# A nanobody against a DUF4258 domain, side chain by side chain

A tyrosine on a helix of the target, a DUF4258 domain-containing protein from a Chloroflexota bacterium, meets all three binding loops (CDRs) of the starting nanobody. The rest of the site includes a hydrophobic patch, an arginine-rich stretch and an acidic edge. All structures and outcomes here come from computation, and no affinity has been measured.

Target sequence: MEEYDYTPGGRRLTKHAARRLVDRYVDVDDVIDNFSQRFAQDDGAQVFVKRRKANGYDVVIADSAGIVTVLVNVSKREIHNLARNYGWR

Starting nanobody: QVQLVESGGGLVQAGGSLRLSCAASGIDFIDFDLAWYRQDPGKQRALVARITITGITRYDDSVKGRFTISRDNAKNTVHLQMNSLKPEDTAVYYCNAMDIDYLKQYWGQGTQVTVSS

A model of the two together, with the target as the first chain:
């Protein structure tokens, strides 16, 4: 049985995501519940993008293992680069 | 400083096999999406195979069923098993590590694969 961390809303975090959240100021549950845009990634992962009040975006990427990737305050250009590289549709 | 070092390339006859390996220093692959790209002369690098942090794989249609990407996080390596090789597979193959959380990636120097008929 593997150990998992969870968001306050009960969503499973991979060990990778849990390590990366320790020094980041993002509400993962809010991004997933209240996203501005949602995409599917080429590999089947789900992508949630939420526009911040100021310029910038928060991104959560999740697959069957749970929350994998969290990007905080990324630019529109960085979103476009990710979408091309990972095939967001 | 980060280094990715590919090995295992070379000359092989059509129908043969090669196993490419990529070893890293300066980063811990456990936190990276890993990939193999190929580059033909005069063309941009193209994705061949990717394996995510959580082990999900994706392949270019031309190599599905013939190539297998795998990772060994304990040894800090990624591999590409290339079976049923065709002359069309001839290219320079590059190891790639992508830290998607910080939008940072690293490349190896490339290894030549040449498939003769």

Numbering runs sequentially along each chain and follows no antibody scheme. Each variant makes one replacement in the parent sequence, meaning the best design up to that point.

## The acidic edge and the hydrophobic patch

R58K changes a CDR2 arginine that lies against the target's Asp42 and forms a salt bridge with it. The variant ranks about level with the parent sequence, which stays in place. Lysine keeps the same contacts, suggesting that either positive side chain can serve here.

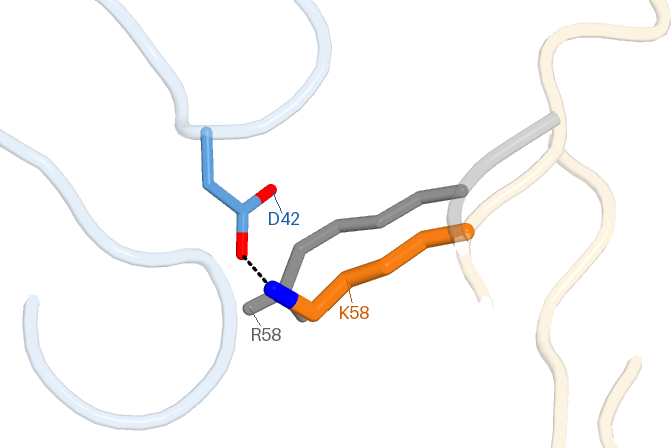
R58K beside Asp42, with the old side chain gray, the new one orange and the target's residues blue. Dashes in these pictures mark polar contacts in a single prediction; the text follows the consensus of the predictions, so the two can differ.

In CDR3, I100F replaces an isoleucine that rests on the target's Thr69, Leu82 and Tyr86. Predicted affinity is far lower. Phenylalanine keeps those neighbors and also reaches Ile61 and Leu71, while the binder's Asp101 trades its hydrogen bond to the backbone of target Val70 for one to Thr69. The rigid ring may fit awkwardly despite touching more surface.

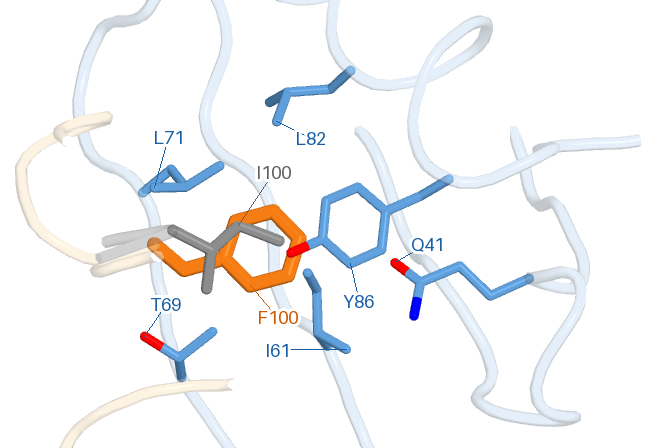
I100F among the target's Ile61, Thr69, Leu71, Leu82 and Tyr86.

T54H alters a CDR2 threonine that hydrogen bonds to the target's Asp63 and sits against Asp63, Ala65 and Val68. By the model, this variant is less likely to bind. Histidine touches Thr14 and Val68 but misses Asp63, as does the binder's Ile56 now. A small hydroxyl side chain probably suits that carboxylate better.

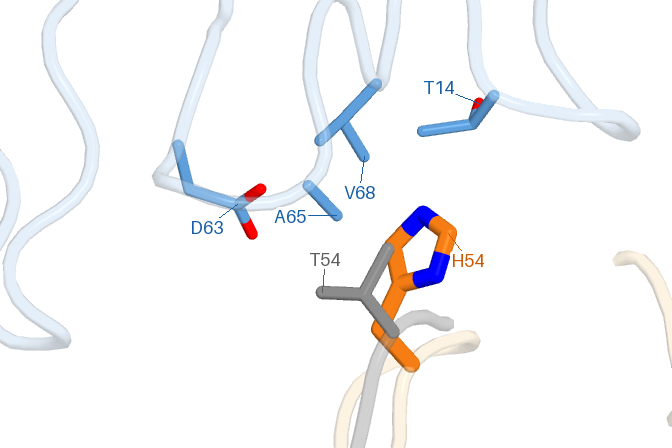
T54H with the target's Thr14, Asp63, Ala65 and Val68.

## The helical faces

D33G removes the side chain of a CDR1 aspartate that touches and hydrogen bonds to the target's Tyr86. The design ranks far lower, and the model cannot settle on a reliable complex. A carboxylate is a good partner for a tyrosine hydroxyl, so losing that pairing is a plausible cause, as is the flexibility glycine adds.

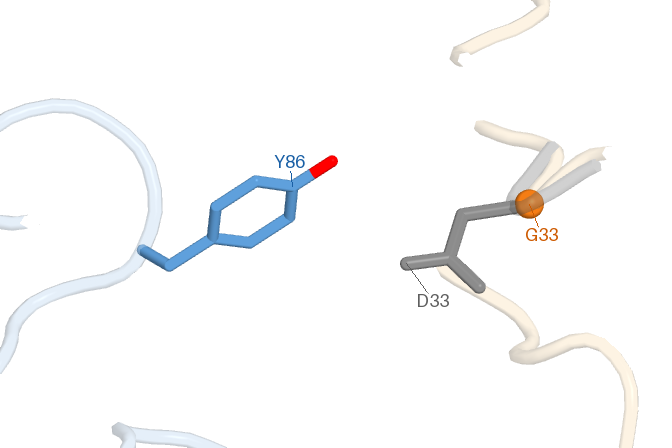
D33G next to the target's Tyr86.

The CDR3 leucine replaced in L103F nestles against the target's Leu71, Glu78 and Leu82. The replacement is expected to hurt badly. No dependable binding arrangement emerges, so it is only a guess that the ring is too bulky for this spot.

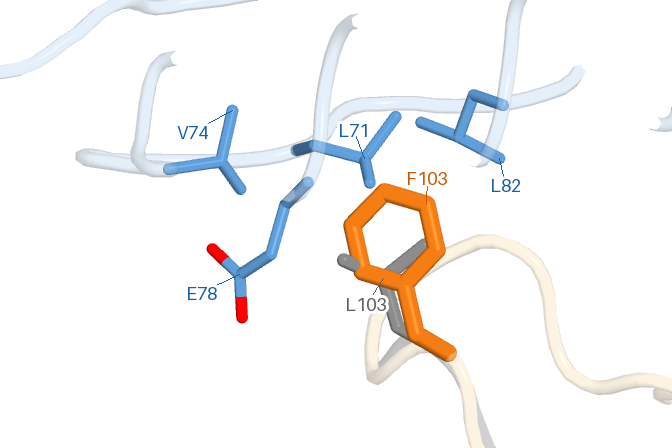
L103F, laid onto the parent's pose, near the target's Leu71, Val74, Glu78 and Leu82.

Y102D puts aspartate in place of a CDR3 tyrosine lying along the target's Arg20 and Arg24. Predicted affinity drops steeply, and the binder's placement becomes uncertain. An acid might seem a natural match for arginines, but an aromatic ring offers them a broad surface that a short carboxylate probably cannot replace.

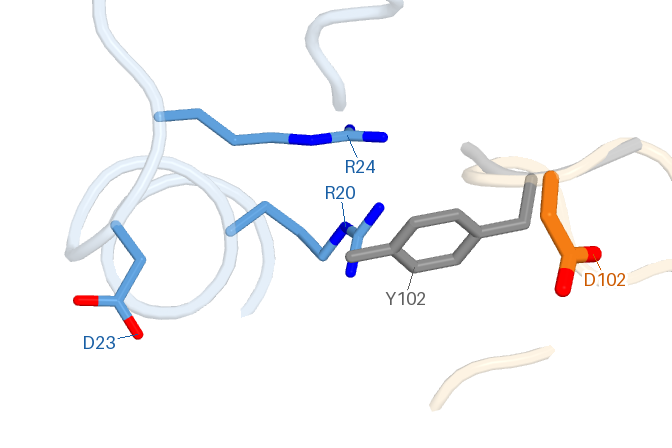
Y102D with the target's Arg20, Asp23 and Arg24.

R50K swaps a CDR2 arginine that leans on the target's Tyr86 and hydrogen bonds to the backbone of Asn85. The model rates the variant much less likely to bind and finds no convincing way to dock it. The charge is unchanged, which points to arginine's reach or its flat, hydrogen-bonding tip as the missing feature.

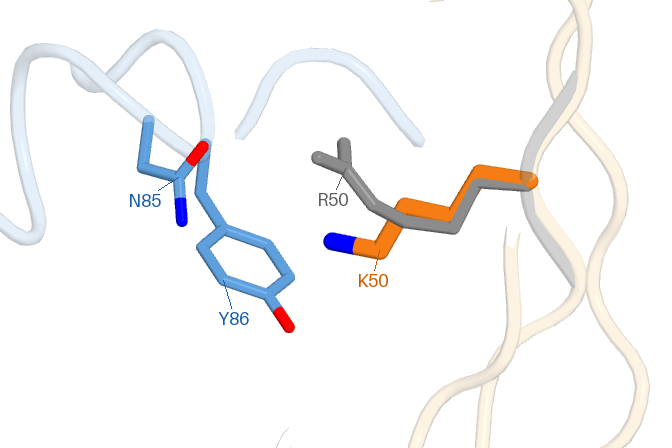
R50K, superimposed on the parent's pose, beside the target's Asn85 and Tyr86.

D101R reverses the charge of a CDR3 aspartate that forms salt bridges with the target's Arg20 and Arg24 and hydrogen bonds to His16 and the Val70 backbone. It ranks far below the parent sequence. There is no trustworthy complex to inspect, but repulsion from the target's arginines is a likely reason.

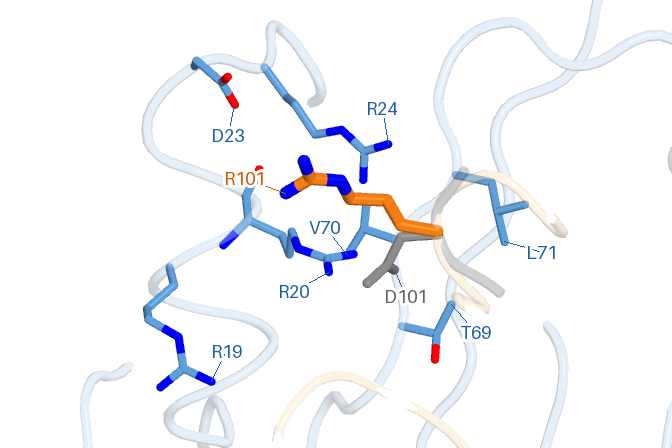
D101R, laid onto the parent's pose, with target residues including Arg19, Arg20, Arg24 and Val70.

## The strands and their neighboring helices

I100M returns to the isoleucine that contacts the target's Thr69, Leu82 and Tyr86. Predicted affinity is higher, and this variant becomes the parent sequence. Methionine touches the same residues, so the contacts alone do not explain the gain. Its flexible, unbranched chain may settle into the patch more comfortably than isoleucine or phenylalanine.

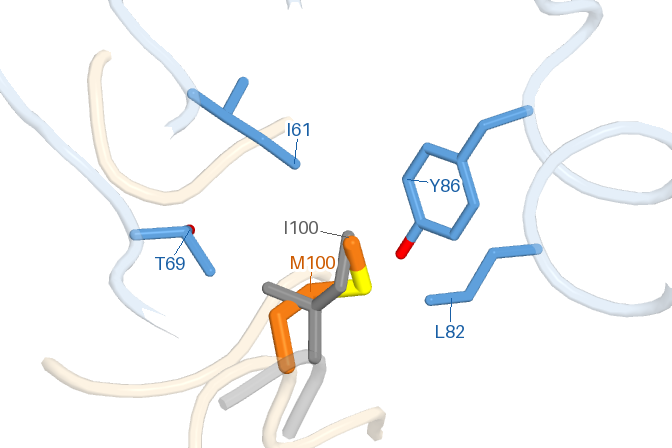
I100M with the target's Ile61, Thr69, Leu82 and Tyr86.

With T54I, the threonine that hydrogen bonds to the target's Asp63 and touches Ala65 and Val68 gives way to another branched residue. This is expected to hurt a great deal. Isoleucine retains only Val68, and the binder's Met100 loses touch with target Thr69. Like histidine, it fails to bond to Asp63, strengthening the case for the hydroxyl.

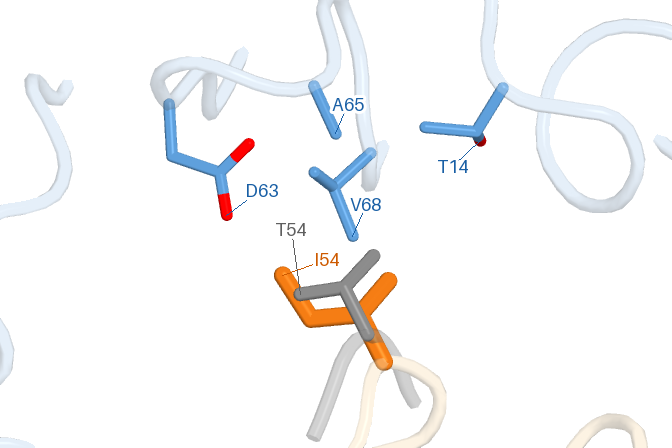
T54I near the target's Thr14, Asp63, Ala65 and Val68.

D31Q neutralizes a CDR1 aspartate that hydrogen bonds to the target's His16, touches Arg20 and forms a salt bridge with Arg19. The variant ranks lower. Glutamine only grazes these residues, and other contacts shift, including the loss of the salt bridge from the binder's Asp99 to target Arg20. This basic helix seems to favor a negative partner.

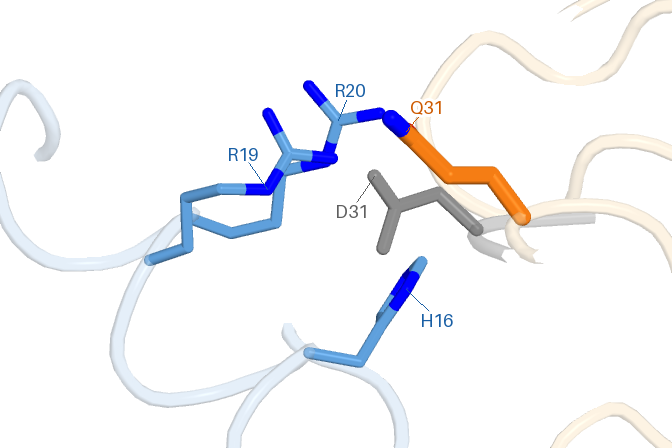
D31Q facing the target's His16, Arg19 and Arg20.

M98F replaces a CDR3 methionine that, in the current parent sequence, just brushes the target's Tyr86. By the model, the variant is more likely to bind, and it is carried forward alongside I100M. Phenylalanine lies against both Leu82 and Tyr86, and the binder's Met100 now reaches target Ile61 and Leu71. The ring probably covers hydrophobic surface that methionine leaves loosely filled.

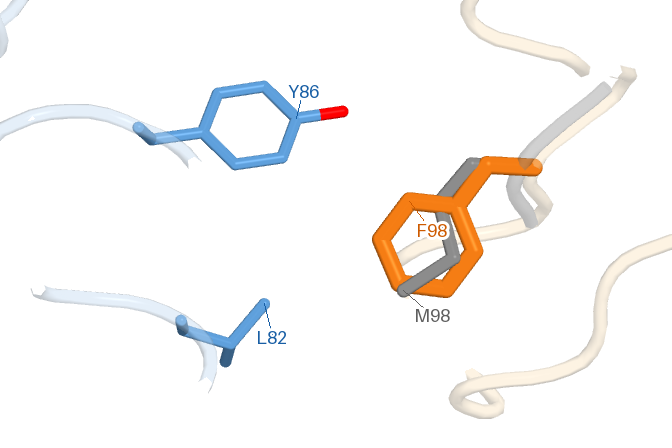
M98F against the target's Leu82 and Tyr86.

D101E lengthens the aspartate that currently pairs with the target's Arg20, touches Thr69 and hydrogen bonds to His16 and the Val70 backbone. Predicted affinity falls. Glutamate keeps all of this and adds a salt bridge to Arg24, so its own contacts do not account for the result. The extra length may nudge the binder, whose Thr54 and Leu103 lose touch with target Ala65 and Leu71, respectively.

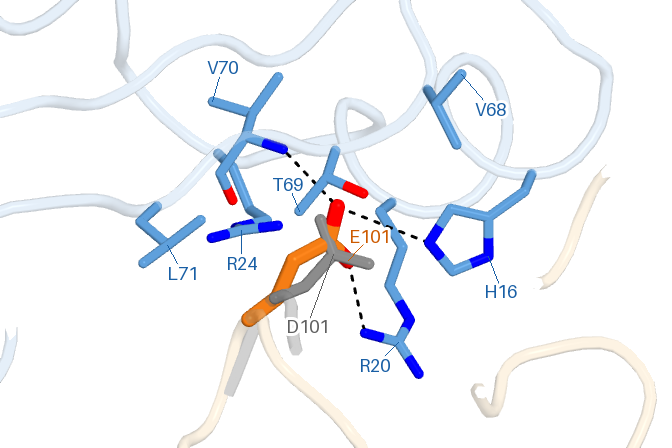
D101E with target residues including His16, Arg20, Arg24, Thr69 and Val70.

M100Y changes the methionine now surrounded by the target's Ile61, Thr69, Leu71, Leu82 and Tyr86. The resulting design ranks much lower. Tyrosine holds those contacts and adds a hydrogen bond to Gln41, but the binder's Asp101 loses Thr69 and its bond to the Val70 backbone. Phenylalanine here also breaks that backbone bond, suggesting that a ring at position 100 displaces its neighbor.

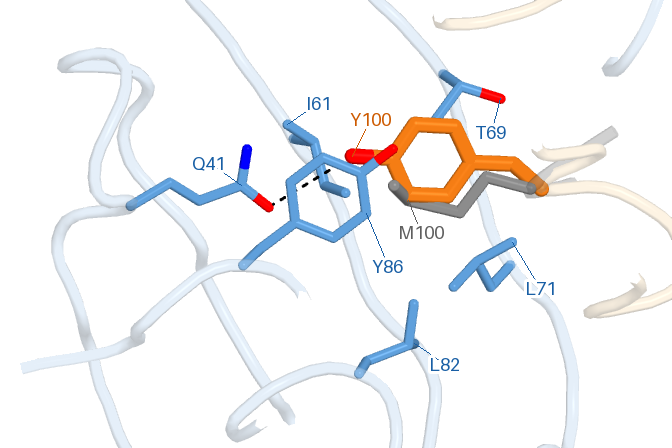
M100Y among the target's Gln41, Ile61, Thr69, Leu71, Leu82 and Tyr86.

## From the acidic edge to Tyr86

I56R replaces a CDR2 isoleucine that rests against the target's Asp43 and Asp63. It is expected to help, and it joins I100M and M98F in the parent sequence. Arginine forms salt bridges with both aspartates and touches Ala45. Giving these acids a positive partner probably outweighs the packing lost by the binder's Thr54 and Met100.

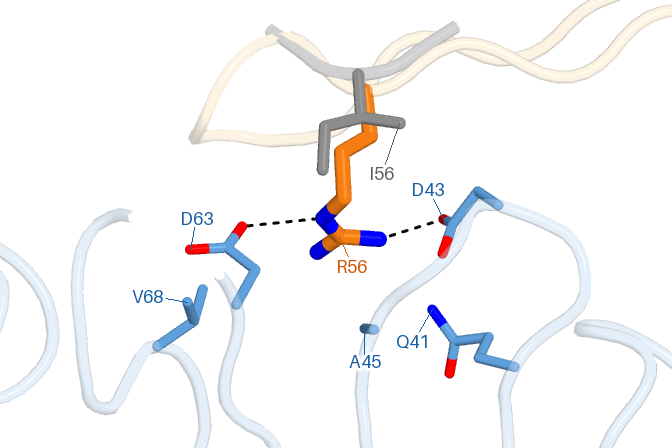
I56R with the target's Gln41, Asp43, Ala45, Asp63 and Val68.

R50K is tried on this updated parent sequence, where the arginine still touches the target's Tyr86 and bonds to the Asn85 backbone. Predicted affinity is again far lower. This time the modelled complex shows lysine staying on Tyr86 without the backbone hydrogen bond, supporting the idea that charge alone is not enough.

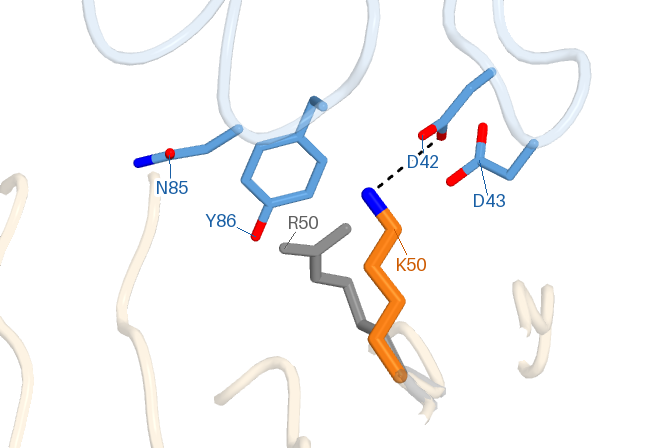
R50K near the target's Asp42, Asp43, Asn85 and Tyr86.

R50S puts a small serine in place of that same partner of Asn85 and Tyr86. The variant ranks lower, though by less than the lysine version. Serine makes no lasting contact with the target, but the binder's Arg58 takes over both the backbone hydrogen bond and the contact with Tyr86. The vacated space may allow a partial rescue that lysine blocks.

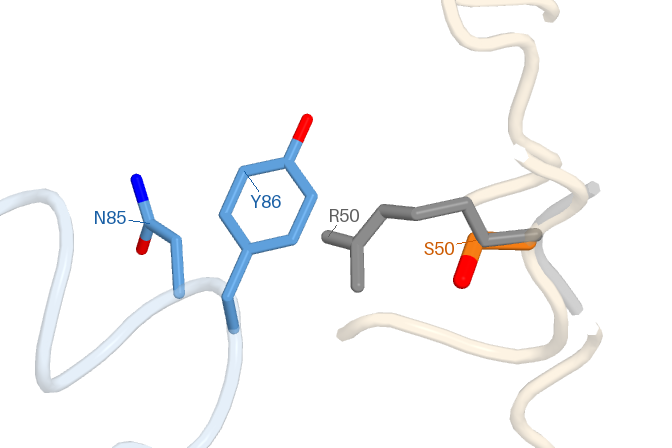
R50S beside the target's Asn85 and Tyr86.

D33G is also revisited, once more removing the aspartate that hydrogen bonds to the target's Tyr86. The model finds the variant less likely to bind, although the drop is milder than in the starting design. Glycine has no stable hold on the target, and the binder's Arg50 gains a salt bridge to target Asp42. The replacements carried forward may together cushion the loss.

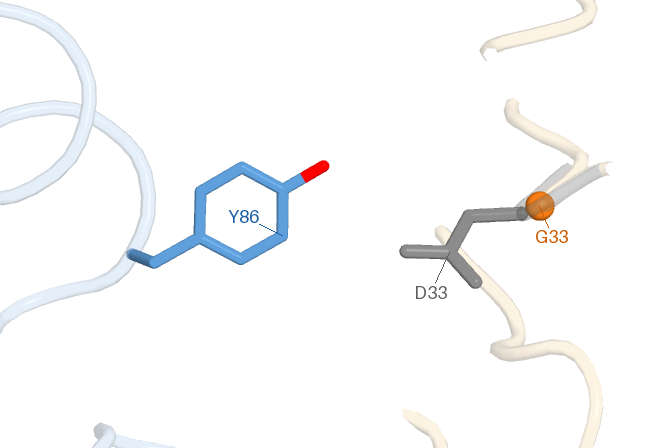
D33G with the target's Tyr86.

## The whole interface

The best design overall combines I100M, M98F and I56R. It ranks far above the starting nanobody, and the model is confident in its interface.

Final nanobody: QVQLVESGGGLVQAGGSLRLSCAASGIDFIDFDLAWYRQDPGKQRALVARITITGRTRYDDSVKGRFTISRDNAKNTVHLQMNSLKPEDTAVYYCNAFDMDYLKQYWGQGTQVTVSS

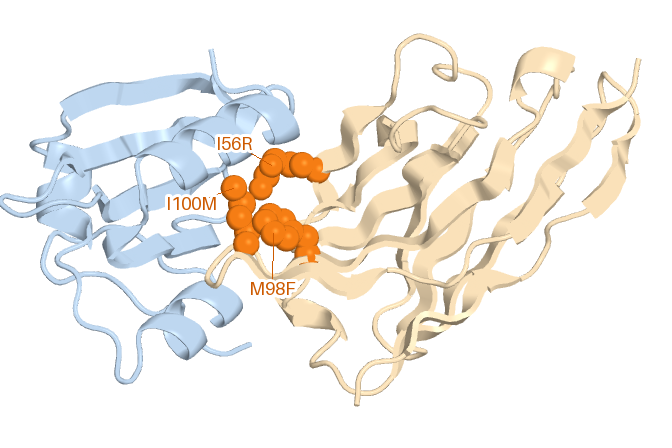
The final complex, with the target pale blue, the binder pale orange and the side chains that differ from the start as orange spheres.

Around the target's Tyr86 and the hydrophobic patch, the predictions favor binder Asp33 for the tyrosine, Arg50 for the Asn85 backbone, an aromatic Phe98, a flexible Met100 and an aliphatic Leu103. Toward the target's His16, Arg19, Arg20 and Arg24, they favor negative charge at binder position 31, a short acid at 101 and the tyrosine ring at 102. Along the acidic edge, they favor binder Arg56 for Asp43 and Asp63, the Thr54 hydroxyl for Asp63, and either arginine or lysine at 58 for Asp42.

The same predictions argue against rings at binder positions 100 and 103, larger residues at 54, lysine or serine at 50, glycine at 33, glutamine at 31 and aspartate at 102. At position 101, they disfavor both a longer acid and a positive charge. Extra contacts are expected to help mainly when they leave the neighboring hydrogen bonds and close packing largely intact.